Target, an Rpn family recombination-promoting nuclease/putative transposase from Bacillaceae (possibly a single domain): MEEIKQLDKDEAEQVLKLPNSWREKGIQEGELEAQKKIALNLLKEGLPIELISRATNLDYAEIEELRGRL

Starting nanobody, numbered sequentially along the chain: QVKLQESGGGLVQPGESLTLSCAVSVRGSRPLFSGWYRQAPGKQREMVASIISDGFAYYLDSVKGRFTVSRDNTKNTVKLQMNSLKPEDTAIYYCNAIFAYGFGVANYWGQGTQVTVSS

This is the structural model for those sequences.
């Protein structure tokens, strides 16, 4: 019981960091994919890259790559 | 259902000002972009100004410093203040709003309002 409490404090932080770290990476990758899909649709609507970059938080190089796929 | 209604167009002399207003009728959603396009006879429609949710505004180079786009989120209106108007600003001005839906976007247009700057 005391070891589980110690585990809860120090190792729980590491375990929570590990699952949170991998979960946060997965969420971040999902958000990037969503931003890219939105950016592609905004490019199809003819919006300037500056606006698309501001709305999606993608840099100009990422948006230019998406434009090349059109 | 999204409806856009423009007002404020008219006939003015060079150097005068006009304020265009657009009422955006929508329940609960706010657009990703709101703004103004214009189309003169024989020319392609061009973006004049656009504003996003964080307040960043984009302007056509030829109107920078003369035109100001703004939003009133409490009234769901988008305004275009047009100062120092020139004959080349003569066009039909269209209100525009773009909404995000999942990974897609929906683009909505008003009916247009005529701005004429006489020479």
């Amino acid at each position: 019981m005391e070891e589980i409490k110690q585990l809860d404090k120090d190792e729980a932080e590491q375990v929570l960091k590990l699952p949170n770290s991998w979960r946060e990476k997965g969420i971040q990758e999902g958000e990037l994919e969503a931003q890219k899909k939105i950016a592609l649709n905004l490019l199809k609507e003819g919006l300037p890259i500056e606006l698309i970059s501001r709305a999606t938080n993608l840099d100009y190089a990422e948006i230019e790559e998406l434009r090349g796929r059109l | 259902q999204v409806k856009l209604q423009e007002s404020g167009g008219g006939l003015v002399q060079p150097g005068e000002s006009l304020t265009l207003s657009c009422a955006v009728s929508v329940r609960g959603s706010r657009p990703l972009f709101s703004g103004w396009y214009r189309q003169a006879p024989g020319k392609q429609r061009e973006m004049v100004a656009s504003i996003i949710s964080d307040g960043f505004a984009y302007y056509l180079d030829s109107v920078k410093g003369r035109f100001t786009v703004s939003r009133d989120n409490t009234k769901n209106t988008v305004k275009l203040q047009m100062n120092s108007l020139k004959p080349e600003d003569t066009a039909i001005y269209y209100c525009n709003a773009i909404f995000a839906y999942g990974f897609g976007v929906a683009n909505y247009w008003g009916q247009g309002t005529q701005v004429t700057v006489s020479s």

All structures and outcomes below were computed rather than measured, and real binding may differ.

## Mutant 1: F33L

Phe33, in the binder's CDR1, lay against target Leu42, Leu47, Leu51 and Ala55. With leucine there, predicted binding improved, and the mutant became the parent sequence. Leu33 kept these partners, while binder Leu32 and Ile52 reached target Ala55. A smaller hydrophobic side chain probably let its neighbours settle closer.

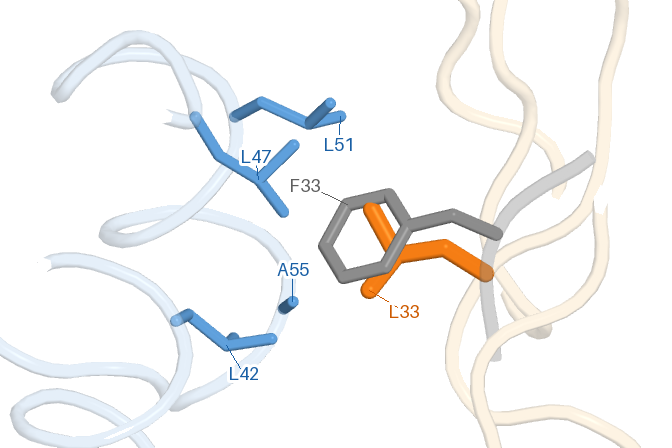
F33L (old side chain gray, new orange) beside target Leu42, Leu47, Leu51 and Ala55 (blue). Only one of the repeated predictions is pictured each time, with dashes for its possible hydrogen bonds; only those that persist from model to model count as bonds in the text.

## Mutant 2: I52L

Ile52 in CDR2 contacted target Arg54 and Ala55. The mutant ranked about the same and was not kept. Leu52 added target Leu51, but binder Leu33 lost target Leu42 and Ala55, possibly cancelling the gain.

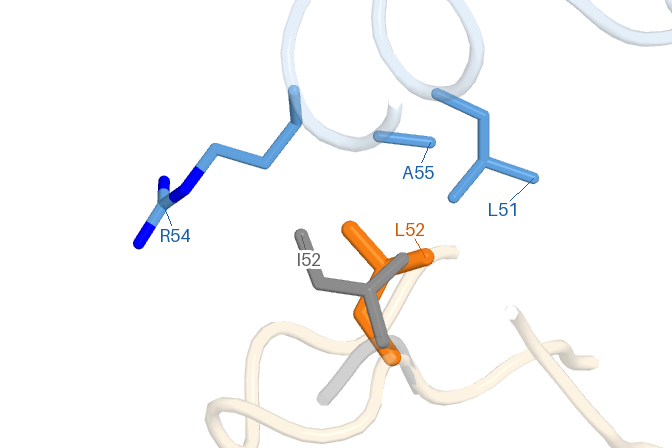
I52L with target Leu51, Arg54 and Ala55.

## Mutant 3: F103I

Phe103 in CDR3 rested on target Ala34 and Lys37, and its backbone hydrogen-bonded to target Asn41. Predicted affinity was essentially unchanged, so the parent sequence stayed. Isoleucine preserved these contacts, suggesting that the ring was dispensable.

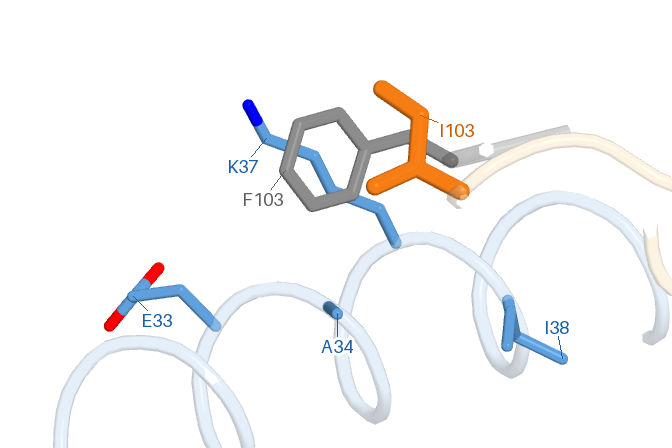
F103I with target Ala34, Lys37 and Ile38.

## Mutant 4: G28D/I52R/F56L

Gly28 in CDR1 grazed target Glu3. In CDR2, Ile52 met target Arg54 and Ala55, and Phe56 covered target Glu50, Leu51 and Arg54. The mutant ranked far worse and was discarded. It could not be placed reliably on the target. Charge repulsion from target Arg54 and loss of the ring at 56 were both plausible causes.

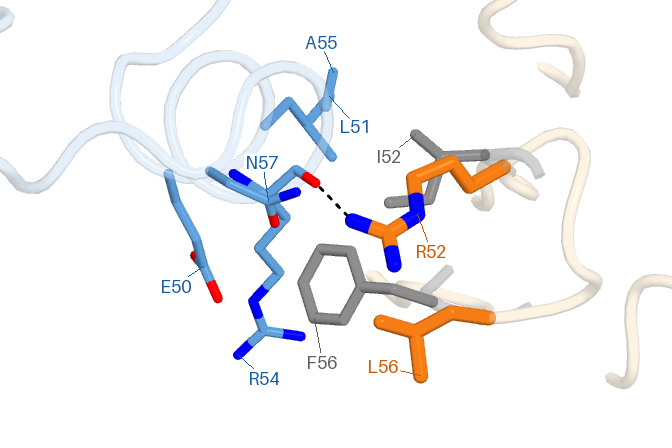
I52R/F56L with target Glu50, Leu51, Arg54 and Ala55.

## Mutant 5: F56Y

The binder's Phe56 ring lay across target Glu50, Leu51 and Arg54. Tyrosine left predicted binding about level and was not adopted. It retained the packing and hydrogen-bonded to Glu50, a bond that perhaps only replaced one with water.

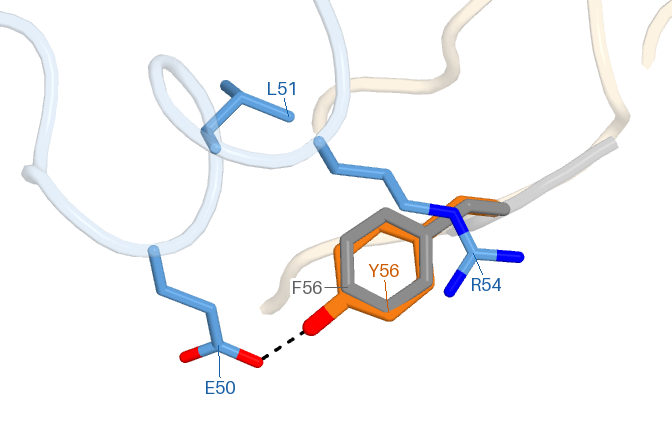
F56Y with target Glu50, Leu51 and Arg54.

## Mutant 6: F56K

Lysine replaced the same ring over target Glu50, Leu51 and Arg54. Predicted affinity decreased sharply, and the edit was dropped. No dependable binding orientation emerged. A flexible, charged chain probably could not substitute for a flat face against Leu51 and the stems of its charged neighbours.

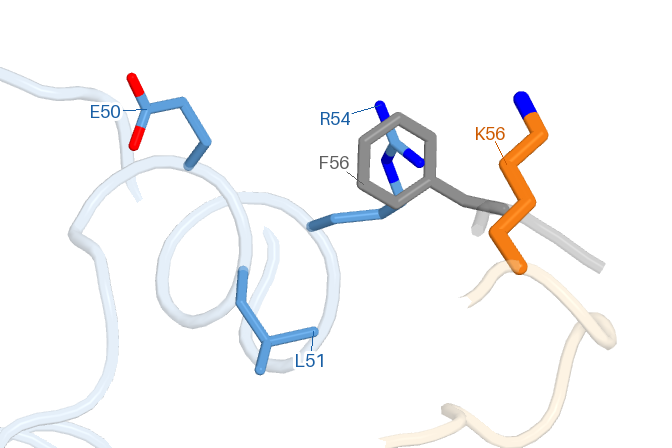
F56K with target Glu50, Leu51 and Arg54.

## Mutant 7: S29R/Y58H/G102A

Ser29 in CDR1 had no stable partner, Tyr58 in CDR2 contacted target Pro48, and Gly102 in CDR3 brushed target Ile38. The ranking hardly moved, and the parent sequence was retained. His58 still met Pro48, Arg29 found no steady contact, and Ala102 only skimmed target Ala34. The edits apparently added little.

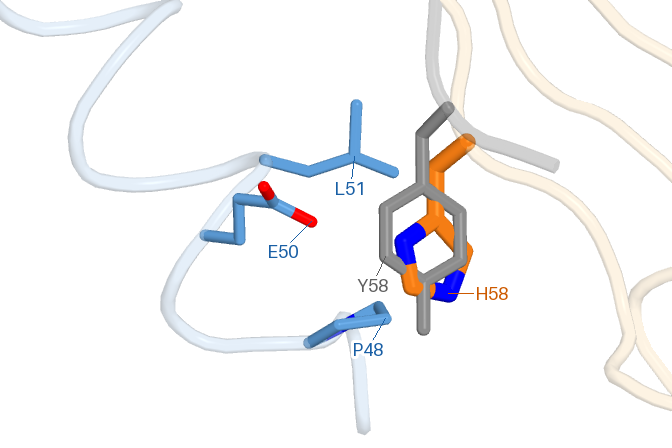
Y58H with target Pro48, Glu50 and Leu51.

## Mutant 8: A100V/F103I/G104D

In CDR3, Ala100 contacted target Ile38, Phe103 engaged target Ala34, Lys37 and Asn41, and Gly104 lightly touched Ile38 and Asn41. This mutant was expected to be a stronger binder and became the parent sequence. Val100 and Ile103 kept the same partners, Asp104 grazed Asn41, and binder Leu33 lost target Leu42 and Ala55. Valine may have covered hydrophobic Ile38 more fully, but the contacts did not explain the gain. Only F103I had been tested alone, without effect.

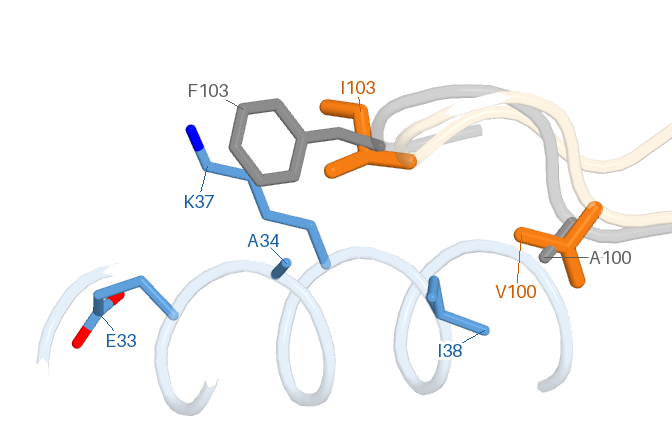
A100V/F103I with target Ala34, Lys37 and Ile38.

## Mutant 9: F56V/I103Y/D104G

Binder Phe56 covered target Glu50, Leu51 and Arg54, Ile103 engaged target Ala34, Lys37 and Asn41, and Asp104 grazed Asn41. The modelled interface deteriorated greatly, and the mutant was rejected. Val56 reached only Arg54, and binder Leu32, Leu33 and Tyr58 also lost packing. Positions 103 and 104 kept their contacts, making the missing ring the likeliest cause.

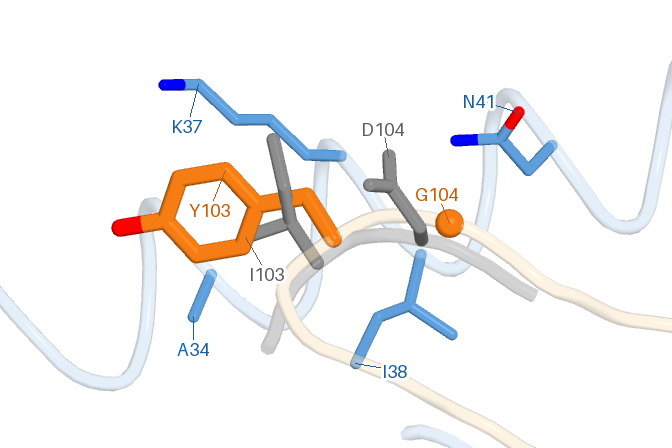
I103Y/D104G with target Ala34, Lys37, Ile38 and Asn41.

## Mutant 10: F56Y/G102S/V105L

Phe56 lay on target Glu50, Leu51 and Arg54, while in CDR3 Gly102 brushed target Ile38 and Val105 contacted target Asn41. Predicted binding was unchanged, as was the parent sequence. Tyr56 hydrogen-bonded to Glu50, Ser102 remained peripheral, and the longer Leu105 reached target Leu42. These additions seemed too marginal to matter.

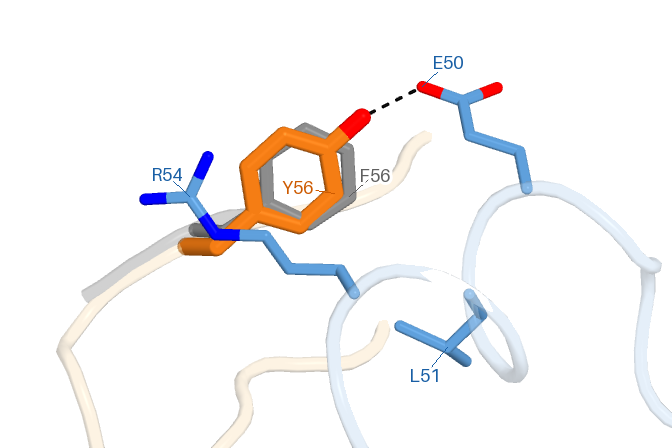
F56Y with target Glu50, Leu51 and Arg54.

## Mutant 11: L33Q/I52E

Binder Leu33 contacted target Leu47 and Leu51, and Ile52 met target Leu51, Arg54 and Ala55. The mutant ranked level with the parent sequence and was set aside. Gln33 only skimmed the leucines, while Glu52 gave up Leu51 and Ala55 but formed a salt bridge with Arg54. The charge pair may have offset the lost hydrophobic packing.

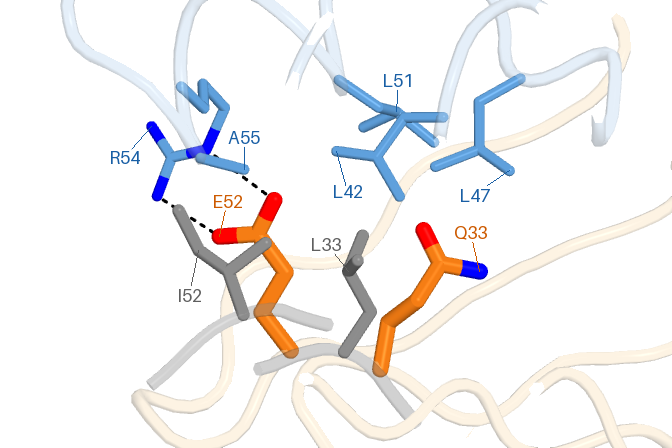
L33Q/I52E with target Leu47, Leu51, Arg54 and Ala55.

## Mutant 12: F56Y/V105L

These edits recurred without G102S, replacing the ring over target Glu50, Leu51 and Arg54 and the valine against target Asn41. Predicted affinity held steady, and neither was kept. Tyr56 again bonded to Glu50. Leu105 gained target Leu42 as binder Ile98 lost it, possibly an even exchange.

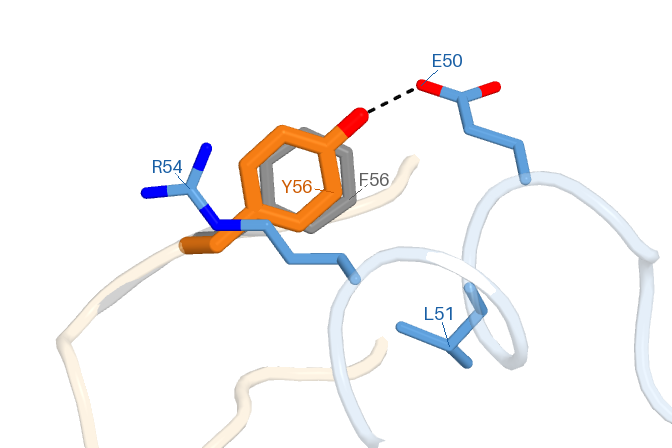
F56Y with target Glu50, Leu51 and Arg54.

## Mutant 13: F56G/I103Y/N107Y

Binder Phe56 and Ile103 occupied their sites around target Leu51 and Lys37, respectively, and Asn107 in CDR3 hydrogen-bonded to target Glu45. The mutant was expected to be a much weaker binder and was discarded. Its placement on the target was uncertain. Removing the side chain at 56 probably contributed, although either tyrosine could also have interfered.

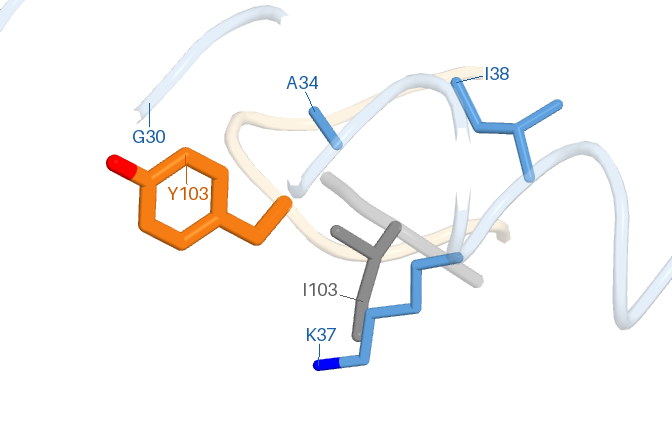
I103Y with target Ala34, Lys37 and Ile38.

## Mutant 14: F56I/I98V

Phe56 spanned target Glu50, Leu51 and Arg54, and Ile98 in CDR3 contacted target Leu42 and Leu47. Predicted binding was greatly reduced, so the parent sequence stood. Ile56 just reached Arg54, and the shorter Val98 only grazed its leucines. Binder Asp54 lost its salt bridge to target Arg54, and framework Met47 lost target Leu51. Both replacements seemed too small, despite being hydrophobic.

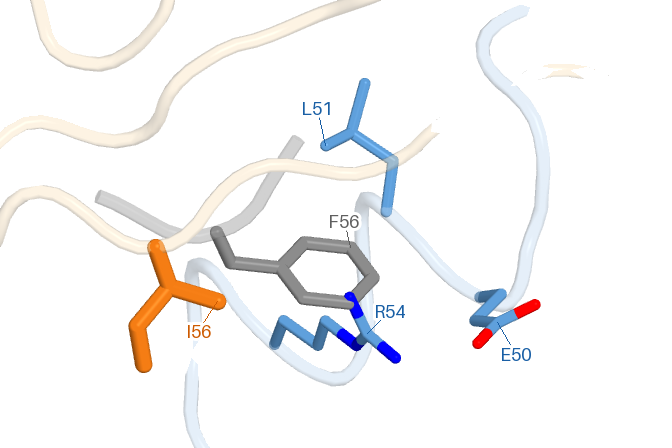
F56I with target Glu50, Leu51 and Arg54.

## Mutant 15: F56Y/I103S

Binder Phe56 rested on target Glu50, Leu51 and Arg54, and Ile103 on target Ala34 and Lys37. The ranking was similar, and the mutant was not carried forward. Tyr56 bonded to Glu50, and Ser103 kept both contacts and the backbone bond to target Asn41. Position 103 therefore seemed not to need a large hydrophobic side chain.

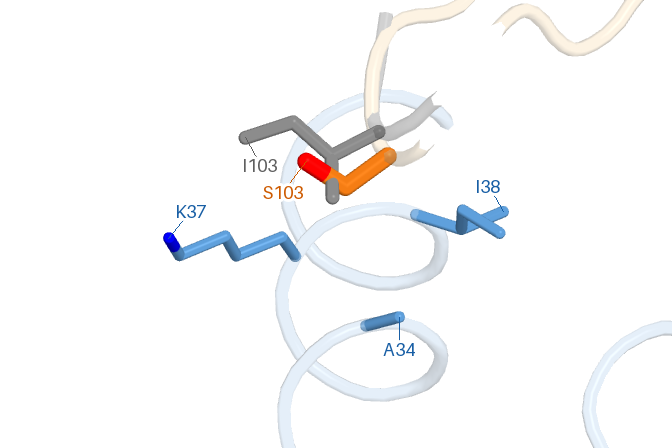
I103S with target Ala34, Lys37 and Ile38.

## Mutant 16: I52R/I103Q

Binder Ile52 contacted target Leu51, Arg54 and Ala55, and Ile103 engaged target Ala34, Lys37 and Asn41. Predicted affinity decreased steeply, and both edits were dropped. No reliable complex was obtained, although Phe56 was intact. Since position 103 had tolerated serine and position 52 glutamate, repulsion between binder Arg52 and target Arg54 was the likelier cause, though I52R was never tested alone.

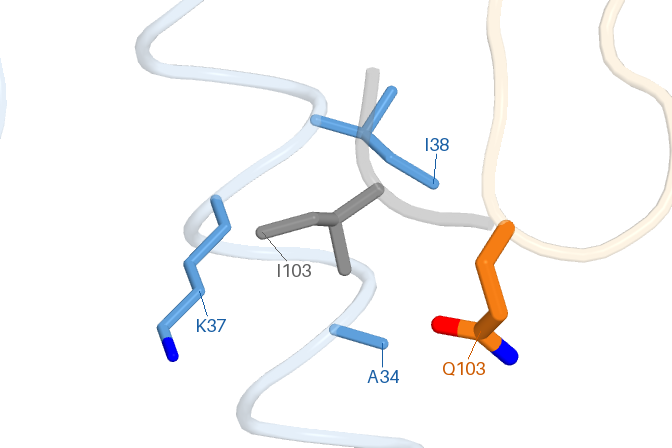
I103Q, laid onto the parent sequence's pose, with target Ala34, Lys37 and Ile38.

## Mutant 17: A57P

Ala57 in CDR2 had no consistent target contact. Proline left predicted binding unchanged and was not retained. It likewise found no partner, and its rigid backbone was apparently tolerated between binder Phe56 and Tyr58.

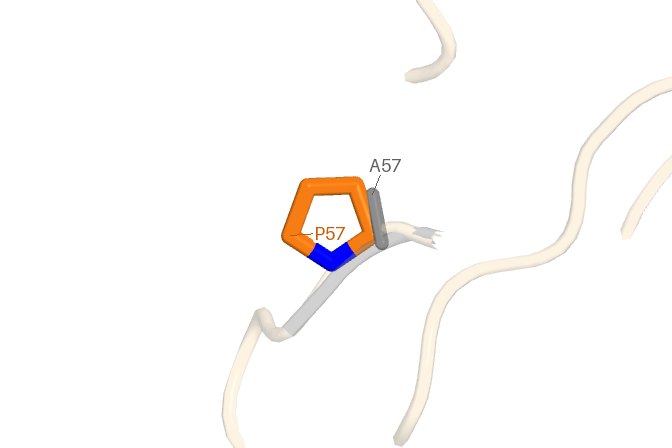
A57P, with no target residue close enough to draw.

## Mutant 18: Y58R/D104I

Binder Tyr58 contacted target Pro48 and Glu50, and Asp104 grazed target Asn41. The mutant ranked worse and was rejected. Arg58 met Pro48 and target Leu51 and formed a salt bridge with Glu50, while Ile104 had no steady partner. Losing the ring or the aspartate may have outweighed the new bridge, but the contacts did not show which.

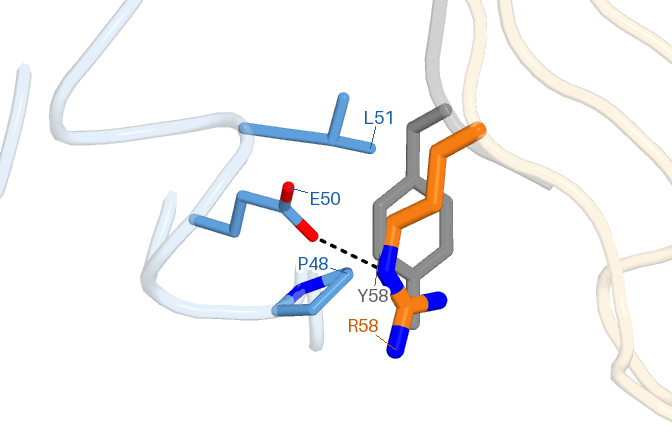
Y58R with target Pro48, Glu50 and Leu51.

## Mutant 19: S34M/I52L

Ser34 in CDR1 had no stable target contact, and Ile52 met target Leu51, Arg54 and Ala55. The modelled interface improved, and the mutant became the parent sequence. Leu52 kept these partners, and Met34 stayed out of steady contact. Binder Tyr58, Ile103 and Val105 gained target Leu51, Ile38 and Leu42, respectively, while binder Ile98 lost Leu42. I52L alone had been neutral in an earlier background, so methionine may have acted indirectly or together with it.

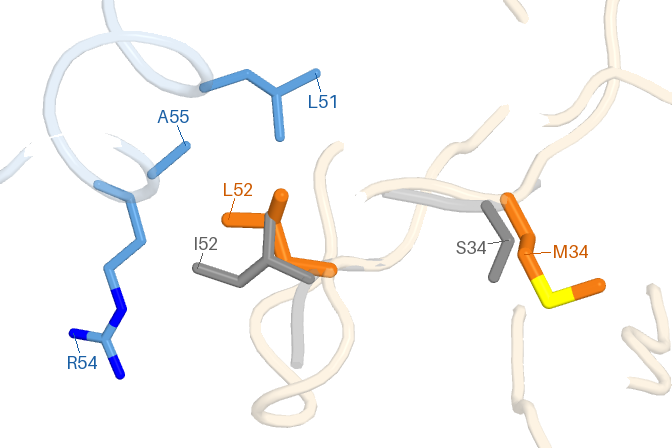
S34M/I52L with target Leu51, Arg54 and Ala55.

## Best design and target preferences

The best design carried F33L/S34M/I52L/A100V/F103I/G104D. It ranked far better than the start, and its predicted interface was moderately confident.

Best sequence: QVKLQESGGGLVQPGESLTLSCAVSVRGSRPLLMGWYRQAPGKQREMVASILSDGFAYYLDSVKGRFTVSRDNTKNTVKLQMNSLKPEDTAIYYCNAIFVYGIDVANYWGQGTQVTVSS

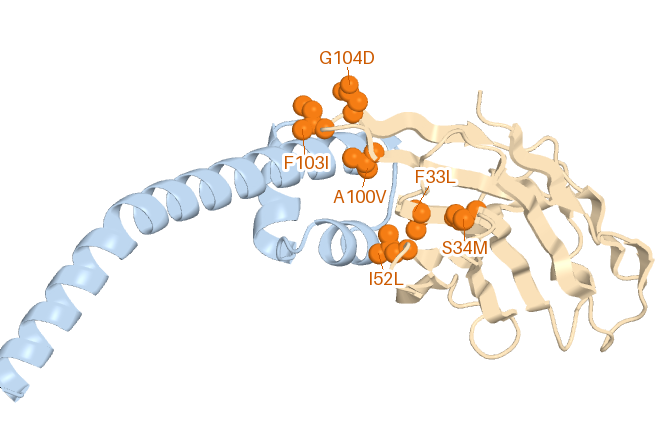
The final complex, with the target pale blue, the binder pale orange and side chains that differ from the start as orange spheres.

The predictions favored hydrophobic coverage of target Leu42, Leu47, Pro48, Leu51 and Ala55, supplied by binder Leu32, Leu33, Met47, Leu52, Tyr58, Ile98 and Val105. The clearest preference was for phenylalanine or tyrosine at binder position 56, over target Glu50, Leu51 and Arg54. Leucine outranked phenylalanine at 33, and position 58 accepted tyrosine or histidine. Val100 against target Ile38, Asp104 and Met34 were favored only within combinations.

Polar contacts linked binder Asp54 to target Arg54, binder Asn107 to target Glu45, and the backbone of binder position 103 to target Asn41. Position 103 accepted phenylalanine, isoleucine or serine. Added hydrogen bonds and salt bridges brought no evident predicted gain. The predictions argued most strongly against a non-aromatic residue at 56 and, from combined edits only, against arginine at 52 beside target Arg54.